Shaping a minibinder against a DUF4440 domain-containing protein

We start with a 73-residue minibinder that rests its helices, loops and parts of its strands against a loop-rich surface of the target, a DUF4440 domain-containing protein from Actinomycetes. All structures and outcomes here are computed predictions, untested by experiment.

Target sequence: MERPVEAMGAIPLRMYEAWNRADADGFFADFADDALFVDLDGTVRRDRTGMVAAQREAFATFLRGTRLVRGEVLDARTVGDGVGVVHARMGILLPGEQEPPASRFCMQLFVTARRDDRWVVVALENARILTPEAMVALESLATG

Starting binder: MKKRYIEATYDEEERIVTFDVLDEDDELEDEYVFDFNDPDTIDDLPIEVKDVLLDVFGGNPDNPPKYVRVVVN

Here is the predicted structure of the unmutated complex.
């Protein structure tokens, strides 16, 4: 039996691999059916089937050719009986780039739960990492 | 070191995003289009425009903003 920390820490890495294959089903494979997903703008989704459908369309349109790179699990631990958290970070690489800019890195907080001898995601929140450069661009949006 | 801007406008009925690249005096330098009904149009977008497209739709693809203006250098 794989240790809980190792099982939970593998979840983000599998998600990055699925993104890099444009595999929407694989991207959410470790999610519970009623998992909470909070995206970068604070939008909340509670429908795994809808998450998969939306991701599939995104992979076919505005995410086409993108990759998740520099993926890193920063922390993975249990926080109670059958409950865990995972902290991860990754960058979004656009077609034609060698490295994503710092402004395109995201922090991820996963809440996991043990179900039937496996760990599943019950909540995920993504947060954009704001650099000074990214903060200047946001000021322009706020004033316009 | 001349500042430029990208204004993105989303026409949800046509499912088209228009990107106007403006100089510091708000004069139009270039214009690009992304058409969700013709996704190959993404291949015509320079990286700085693709970055704006990701920002507009990456956060809320079901209800993106109708208008954004971003400073670019």
């Amino acid at each position: 039996m794989e240790r809980p920390v190792e099982a939970m820490g593998a979840i983000p890495l599998r998600m990055y691999e699925a993104w890099n294959r444009a595999d929407a089903d694989g991207f959410f494979a470790d999610f519970a059916d009623d998992a909470l997903f909070v995206d970068l703008d604070g939008t909340v989704r509670r429908d795994r089937t809808g998450m998969v459908a939306a991701q599939r369309e995104a992979f076919a349109t505005f995410l086409r050719g993108t990759r998740l790179v520099r993926g890193e699990v920063l922390d993975a631990r249990t926080v109670g009986d059958g409950v865990g958290v995972v902290h991860a970070r990754m960058g979004i690489l656009l077609p034609g780039e060698q490295e994503p800019p710092a402004s395109r890195f995201c922090m991820q907080l996963f809440v996991t739960a043990r179900r039937d001898d496996r760990w599943v995601v019950v909540a995920l929140e993504n947060a954009r990492i704001l650099t000074p450069e990214a903060m200047v661009a946001l000021e322009s949006l706020a004033t316009g | 070191m001349k500042k430029r801007y990208i204004e993105a406008t989303y026409d949800e009925e046509e499912r088209i995003v228009t990107f106007d690249v403006l100089d510091e005096d708000d004069e139009l330098e270039d214009e690009y289009v992304f058409d969700f009904n013709d996704p190959d149009t993404i291949d015509d977008l320079p990286i700085e425009v693709k970055d704006v497209l990701l920002d507009v739709f990456g956060g809320n693809p079901d209800n993106p903003p109708k208008y954004v203006r971003v400073v670019v250098n």

Binder Phe36, Ile42, Leu53, Phe57 and Pro61 gather around target Phe62, while binder Phe34, Phe36 and Pro39 cover target Thr61. Binder Arg15 forms a salt bridge with target Glu57, and binder Asp40, Asp51, Asp55 and Asp62 pair with target Arg64, Arg104, Arg128 and Arg45, respectively. Every residue we see swapped belongs to the binder.

Which way does binding move with p.Lys50Arg and p.Val71Gln? Lys50 only grazes target Leu94 and Pro95, and Val71 brushes target Ala137 and Ser140.

Result: Upward; predicted binding improves greatly, and both swaps carry forward. Arg50 settles against those same loop residues and hydrogen-bonds to the backbone of target Arg64. Gln71 has no lasting contact, and binder Ile42 leaves target Phe62. Arginine's broad, hydrogen-donating tip may secure the loops, though neither swap is tested alone.

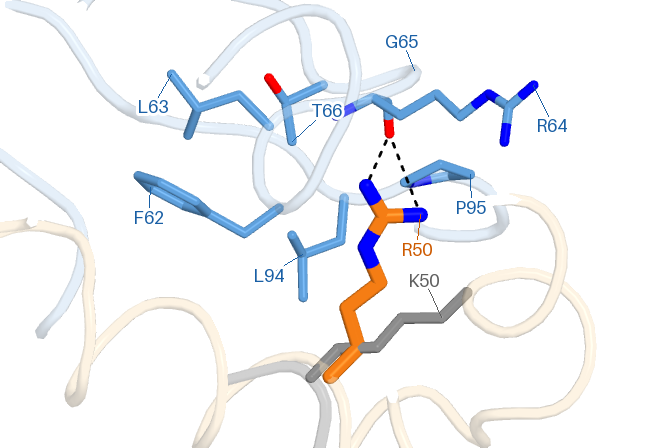
The p.Lys50Arg swap, old side chain gray and new orange, with target residues including Arg64, Leu94 and Pro95 in blue. Here and below, any dashes link polar atoms that lie close in one sampled model; the text counts only contacts that most of the models share.

Would p.Asp55Gln with p.Val68Ala hurt the grip of the best design so far? Asp55 pairs with target Arg128; Val68 has no steady partner.

Result: No, predicted binding holds about steady, and neither swap is kept. Gln55 trades the salt bridge for a backbone hydrogen bond, Ala68 skims the target's tail, and binder Arg69 bonds backbone to backbone with target Ser140. Gains and losses may cancel.

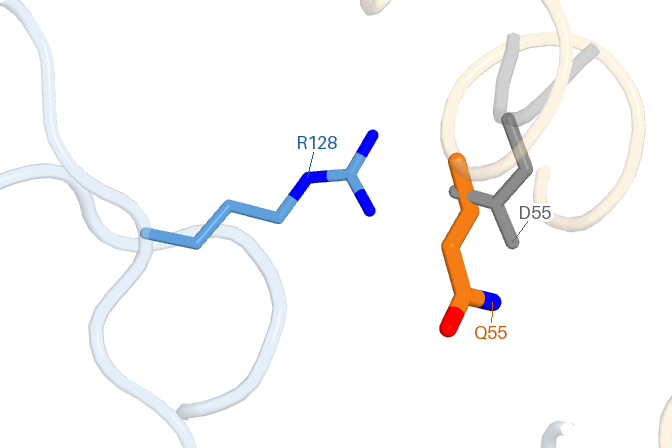
The p.Asp55Gln swap beside target Arg128.

What is the expected effect of p.Val56Met and p.Tyr67Phe? Neither Val56, in the second helix, nor Tyr67, in the fourth strand, consistently touches the target.

Result: They are expected to enhance binding, and this becomes the best design so far. Neither new side chain engages the target, although binder Asn60 gains a hydrogen bond to target Arg45. Direct contacts do not explain the gain; the binder's own packing may shift.

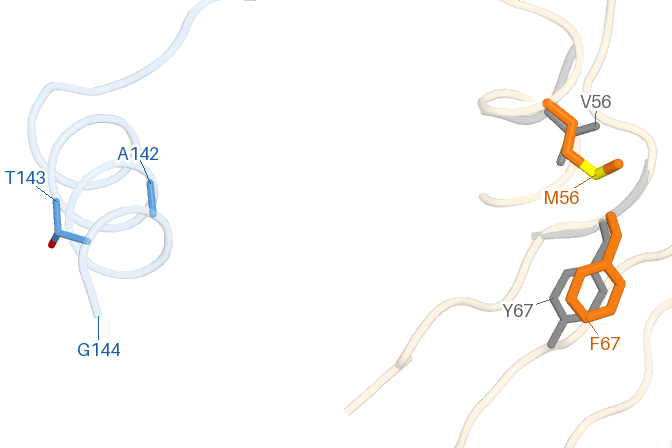
The p.Tyr67Phe and p.Val56Met swaps, with target Ala142, Thr143 and Gly144.

How would you characterise binding after p.Ile47Lys and p.Leu54Ile? In the second helix, Ile47 lies against target Glu97 and Leu54 against target Arg104.

Result: Impaired binding is predicted, so both are dropped. Lys47 adds target Leu94, and Ile54 moves to target Leu63. Binder Arg50 loses target Pro95, binder Pro61 loses target Phe62, and binder Asn60 loses its bond to target Arg45. Perhaps the helix sits differently, disturbing its neighbours.

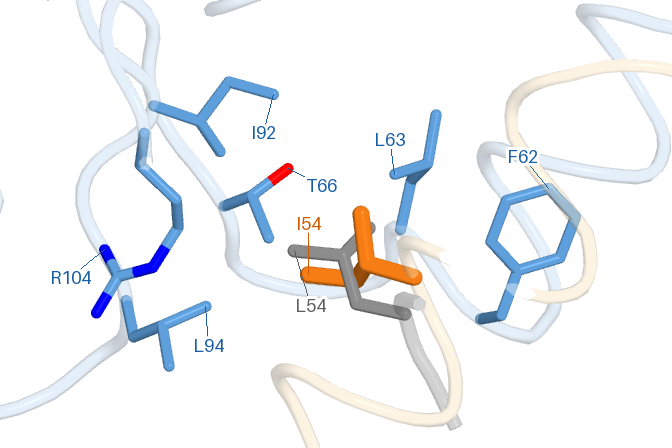
The p.Leu54Ile swap near target Leu63 and Arg104.

Do p.Ile42Pro and p.Ile47Phe raise binding? Ile42 now leans on target Arg64, and Ile47 on target Glu97.

Result: They don't; they lower predicted binding sharply and are discarded. Phe47 spreads across target Leu94, Gly96 and Glu97, but Pro42 makes only glancing contact and binder Leu54 loses target Arg104. Proline, lacking a backbone amide hydrogen, may distort the first helix.

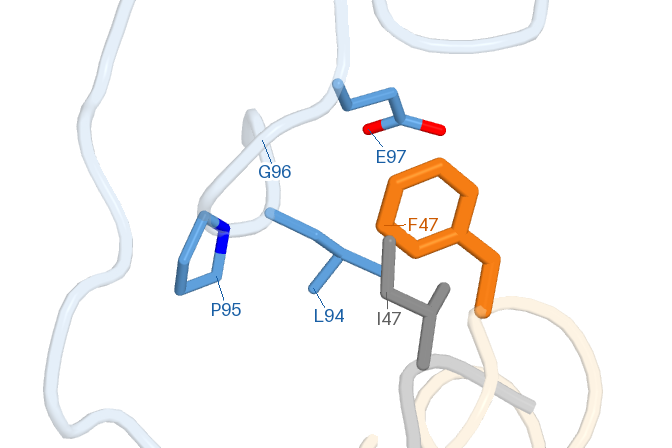
The p.Ile47Phe swap beside target Leu94, Gly96 and Glu97.

In which direction do p.Pro39Ile and p.Leu54Met take binding? Pro39 rests on target Thr61, and Leu54 on target Arg104.

Result: Downward; modelled binding deteriorates, and neither stays. Ile39 adds target Arg64, and Met54 adds target Leu63, Ile92 and Leu94. Yet binder Phe36 loses target Phe62, and binder Asn60 loses target Asp41. The new packing seems to displace more useful contacts.

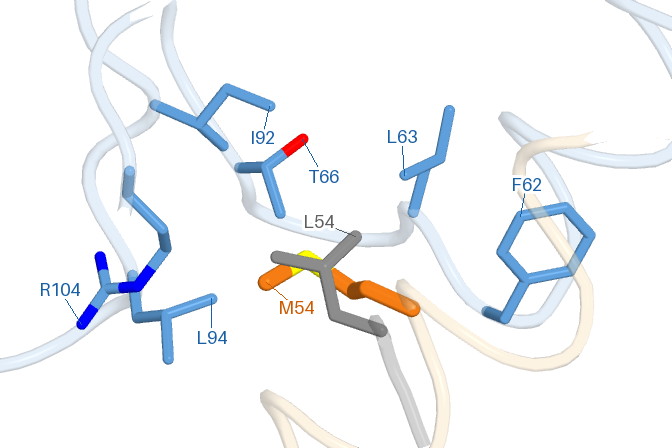
The p.Leu54Met swap among target Leu63, Ile92, Leu94 and Arg104.

Would p.Gly59Lys with p.Asp62Trp loosen the binder's hold? Gly59 lightly meets target Asp39, Leu40 and Asp41, while Asp62, in the same binder loop, pairs with target Arg45.

Result: Yes, binding is predicted to weaken, and both are set aside. Trp62 lies against target Arg45, Met51 and Ala54 but cannot form a salt bridge. Lys59 brings positive charge close to target Arg128. Poorer charge matching probably outweighs the added surface.

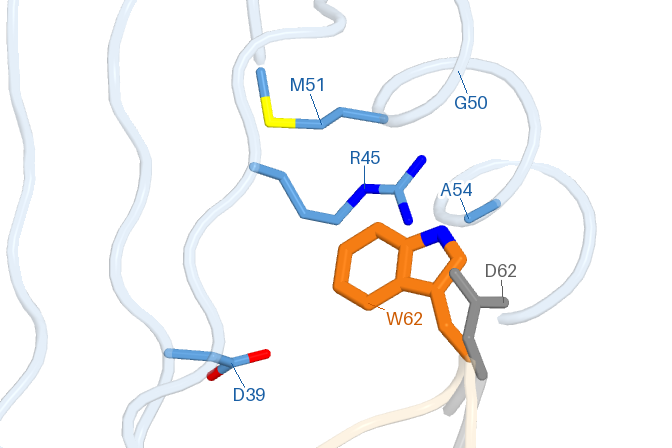
The p.Asp62Trp swap with target Arg45, Met51 and Ala54.

What should we expect from p.Asp40Thr and p.Asn60Asp? Asp40 pairs with target Arg64, and Asn60 hydrogen-bonds to target Asp41, Thr43 and Arg45.

Result: They are expected to diminish binding and are not kept. Thr40 scarcely reaches its partner, Asp60 merely rests on target Thr43, and binder Asp62 loses its salt bridge. Aspartate lacks asparagine's side-chain hydrogen donor and is probably repelled by target Asp39 and Asp41.

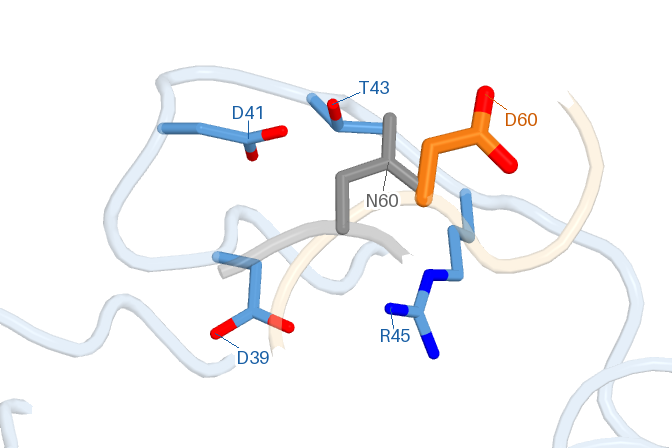
The p.Asn60Asp swap with target Asp39, Asp41, Thr43 and Arg45.

What binding outcome follows p.Arg15Pro and p.Arg50Val? Arg15 pairs with target Glu57; Arg50 engages target Arg64, Leu94 and Pro95.

Result: Severely impaired binding is predicted, and we keep neither. Pro15 loses steady contact, and Val50 retains only target Leu94. Losing the salt bridge and the backbone hydrogen bond could explain this, and proline may also disrupt the second strand.

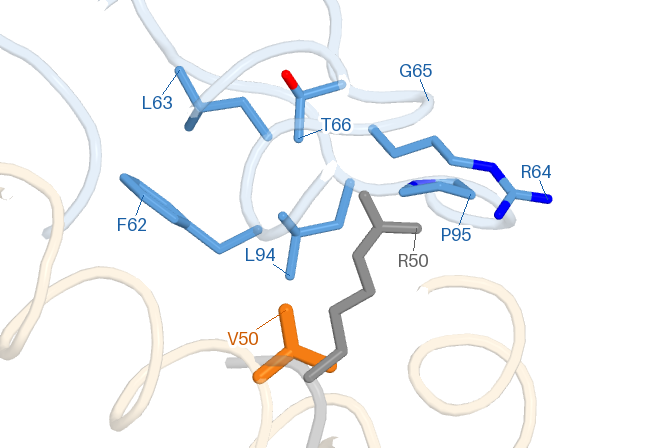
The p.Arg50Val swap near target Arg64, Leu94 and Pro95.

Does binding rise with p.Phe36Leu and p.Gly59Phe? Phe36 covers target Thr61 and Phe62, while Gly59 grazes the target loop around Leu40.

Result: It doesn't; computed binding falls, and both are dropped. Phe59 finds target Leu138, but Leu36 only brushes target Thr61. A peripheral contact apparently cannot replace a central aromatic ring, and the binder loop may also need glycine's flexibility.

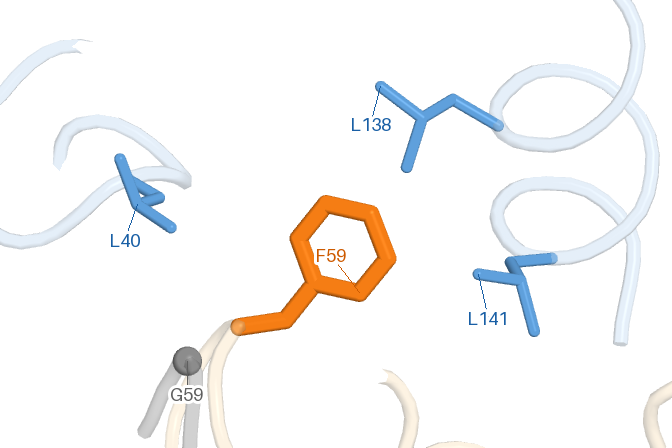
The p.Gly59Phe swap with target Leu40, Leu138 and Leu141.

Which way do p.Arg50Gln and p.Phe57Tyr send binding? Arg50 spans the target loops bearing Arg64 and Leu94, and Phe57 presses against target Phe62.

Result: Downward; predicted binding deteriorates greatly, so neither carries forward. Gln50 loses the backbone bond and only skims target Leu94 and Pro95, while binder Asn60 loses target Asp41. Tyr57 keeps its partner, but its hydroxyl may suit this oily cluster poorly.

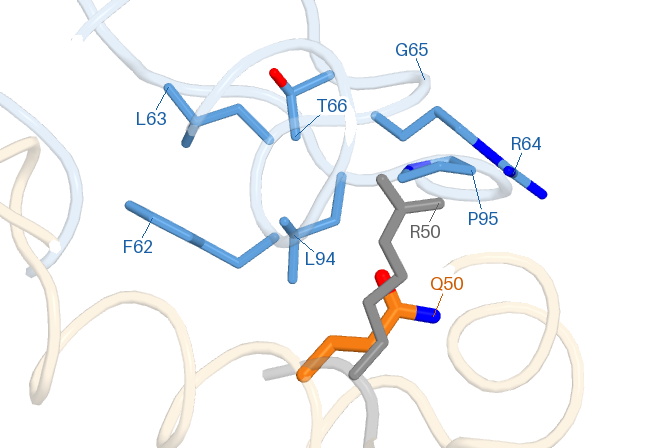
The p.Arg50Gln swap beside target Arg64, Leu94 and Pro95.

Would p.Pro39Leu and p.Asn60Tyr hurt the grip? Pro39 touches target Thr61, and Asn60 bonds to target Asp41, Thr43 and Arg45.

Result: Yes, modelled binding is far weaker, and both are discarded. Leu39 adds target Ala60. Tyr60 makes a backbone hydrogen bond with target Arg45 but turns toward target Ala54, Gln55, Ala58 and Phe62. Binder Phe36 and Pro61 lose target Phe62, suggesting that the ring crowds the cluster while abandoning the polar network.

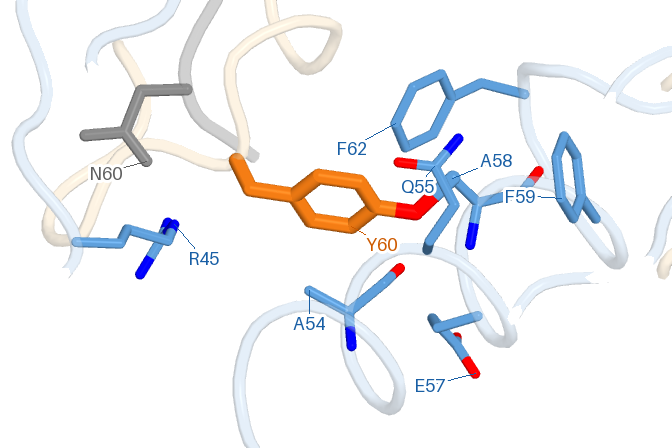
The p.Asn60Tyr swap among target Arg45, Ala54, Gln55, Ala58 and Phe62.

In short, what do you expect of p.Phe34Leu and p.Phe57Val? Phe34 sits against target Thr61, and Phe57 against target Phe62.

Result: They are expected to diminish binding greatly and are left behind. Val57 still reaches its partner, but Leu34 does not. Binder Phe36 also loses target Phe62, and binder Pro39 loses target Thr61. Smaller side chains probably leave this cluster underfilled.

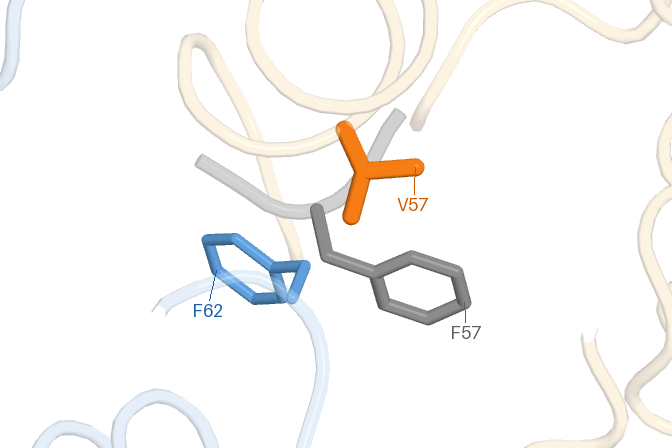
The p.Phe57Val swap beside target Phe62.

How would you describe binding with p.Tyr5Phe and p.Asp55His? In the best design so far, neither Tyr5 nor Asp55 holds a steady target contact.

Result: Essentially unchanged binding is predicted, and neither is adopted. Phe5 remains unengaged, while His55 meets target Leu141. That contact with the target's tail seems to add little.

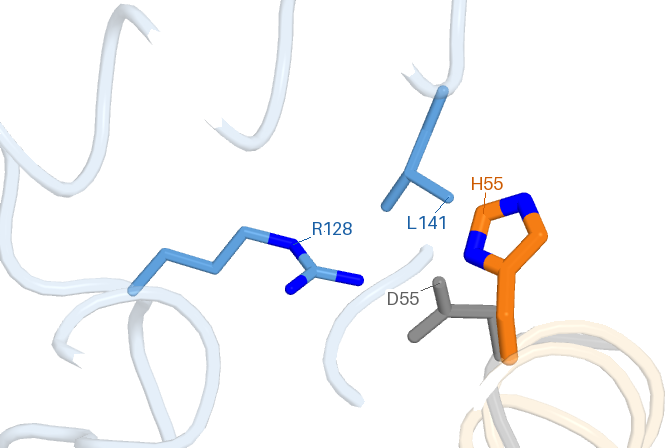
The p.Asp55His swap with target Arg128 and Leu141.

Do p.Leu54Phe and p.Phe57Trp strengthen binding? Leu54 contacts target Arg104, and Phe57 contacts target Phe62.

Result: They don't; predicted binding drops steeply, and both are rejected. Phe54 adds target Leu63, Ile92 and Leu94, and Trp57 stays on target Phe62. However, binder Phe36 loses that ring, and binder Asn60 loses its bond to target Arg45. Extra bulk may prop the surfaces apart.

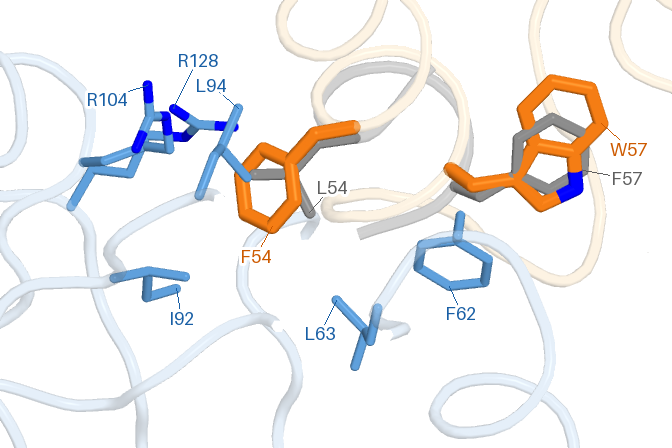
The p.Leu54Phe and p.Phe57Trp swaps among target Phe62, Leu63, Ile92, Leu94 and Arg104.

Where does binding go with p.Arg50Asn and p.Leu54Gln? Arg50 holds the backbone of target Arg64 and lies along target Leu94 and Pro95; Leu54 meets target Arg104.

Result: No clear directional change is predicted, so the best design so far stands. Asn50 keeps only target Leu94, but Gln54 also touches it and hydrogen-bonds to the backbone of target Phe62, whose contacts now include binder Phe34. The new backbone bond may compensate for the lost one.

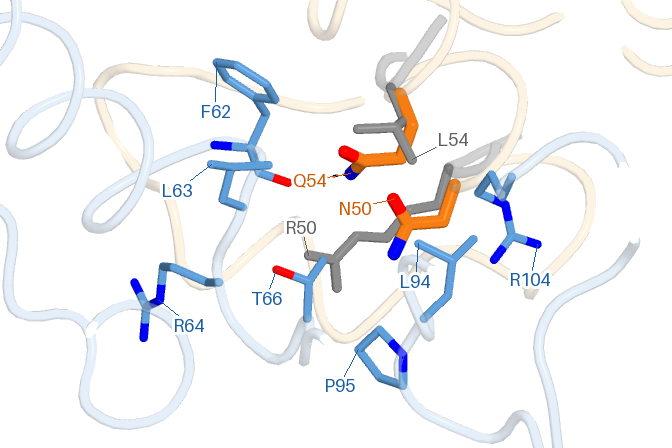
The p.Arg50Asn and p.Leu54Gln swaps with target Phe62, Arg64 and Leu94.

Would p.Arg15Asn and p.Ile42Asn weaken the hold? Arg15 pairs with target Glu57, and Ile42 leans on target Arg64.

Result: Yes, computed binding weakens greatly, and neither is kept. Asn15 has no steady partner. Asn42 bonds to the backbone of target Thr61, but binder Phe36 loses target Phe62. The missing salt bridge and disturbed packing may both contribute.

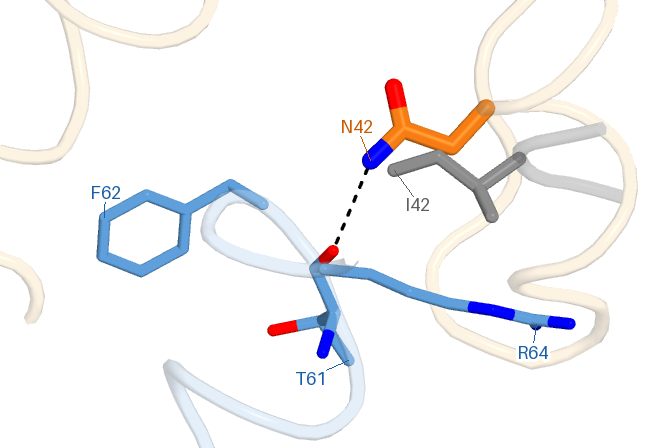
The p.Ile42Asn swap beside target Thr61, Phe62 and Arg64.

The best design overall carries p.Lys50Arg, p.Val56Met, p.Tyr67Phe and p.Val71Gln. Its interface is modelled with confidence, and its predicted binding is far better than the starting design's.

Final binder: MKKRYIEATYDEEERIVTFDVLDEDDELEDEYVFDFNDPDTIDDLPIEVRDVLLDMFGGNPDNPPKFVRVQVN

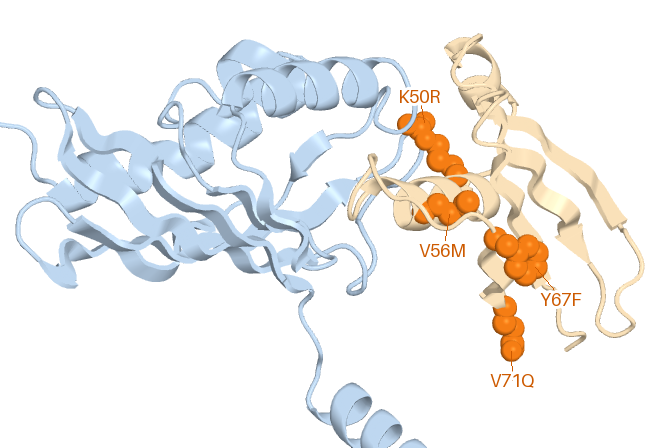
The whole final complex, target pale blue and binder pale orange, with side chains that differ from the start as orange spheres.

So what does this target want? Because the swaps come in pairs, each position's preference is an inference. The predictions favor a snug, nonpolar cradle for target Thr61 and Phe62, built from binder phenylalanines at 34, 36 and 57 with Pro39, Leu53 and Pro61, and flanked by binder isoleucines at 42 and 47. Around it they favor matched charges: binder Arg15 facing target Glu57, and binder aspartates at 40, 51 and 62 facing target Arg64, Arg104 and Arg45.

They also favor a small, neutral amide at binder position 60 and a hydrogen bond to the backbone of the target loop around Phe62 and Arg64. Binder Arg50 supplies that bond alongside Leu54, though binder Asn50 with Gln54 does about as well. Binder Met56 and Phe67 appear to help indirectly as a pair, and binder position 55 is tolerant. On the binder, the predictions discourage proline at 15 or 42, large residues at 59, an acid or a ring at 60, and resizing the central phenylalanines. Above all, they discourage extra contacts won by disturbing the cradle or its neighbouring hydrogen bonds.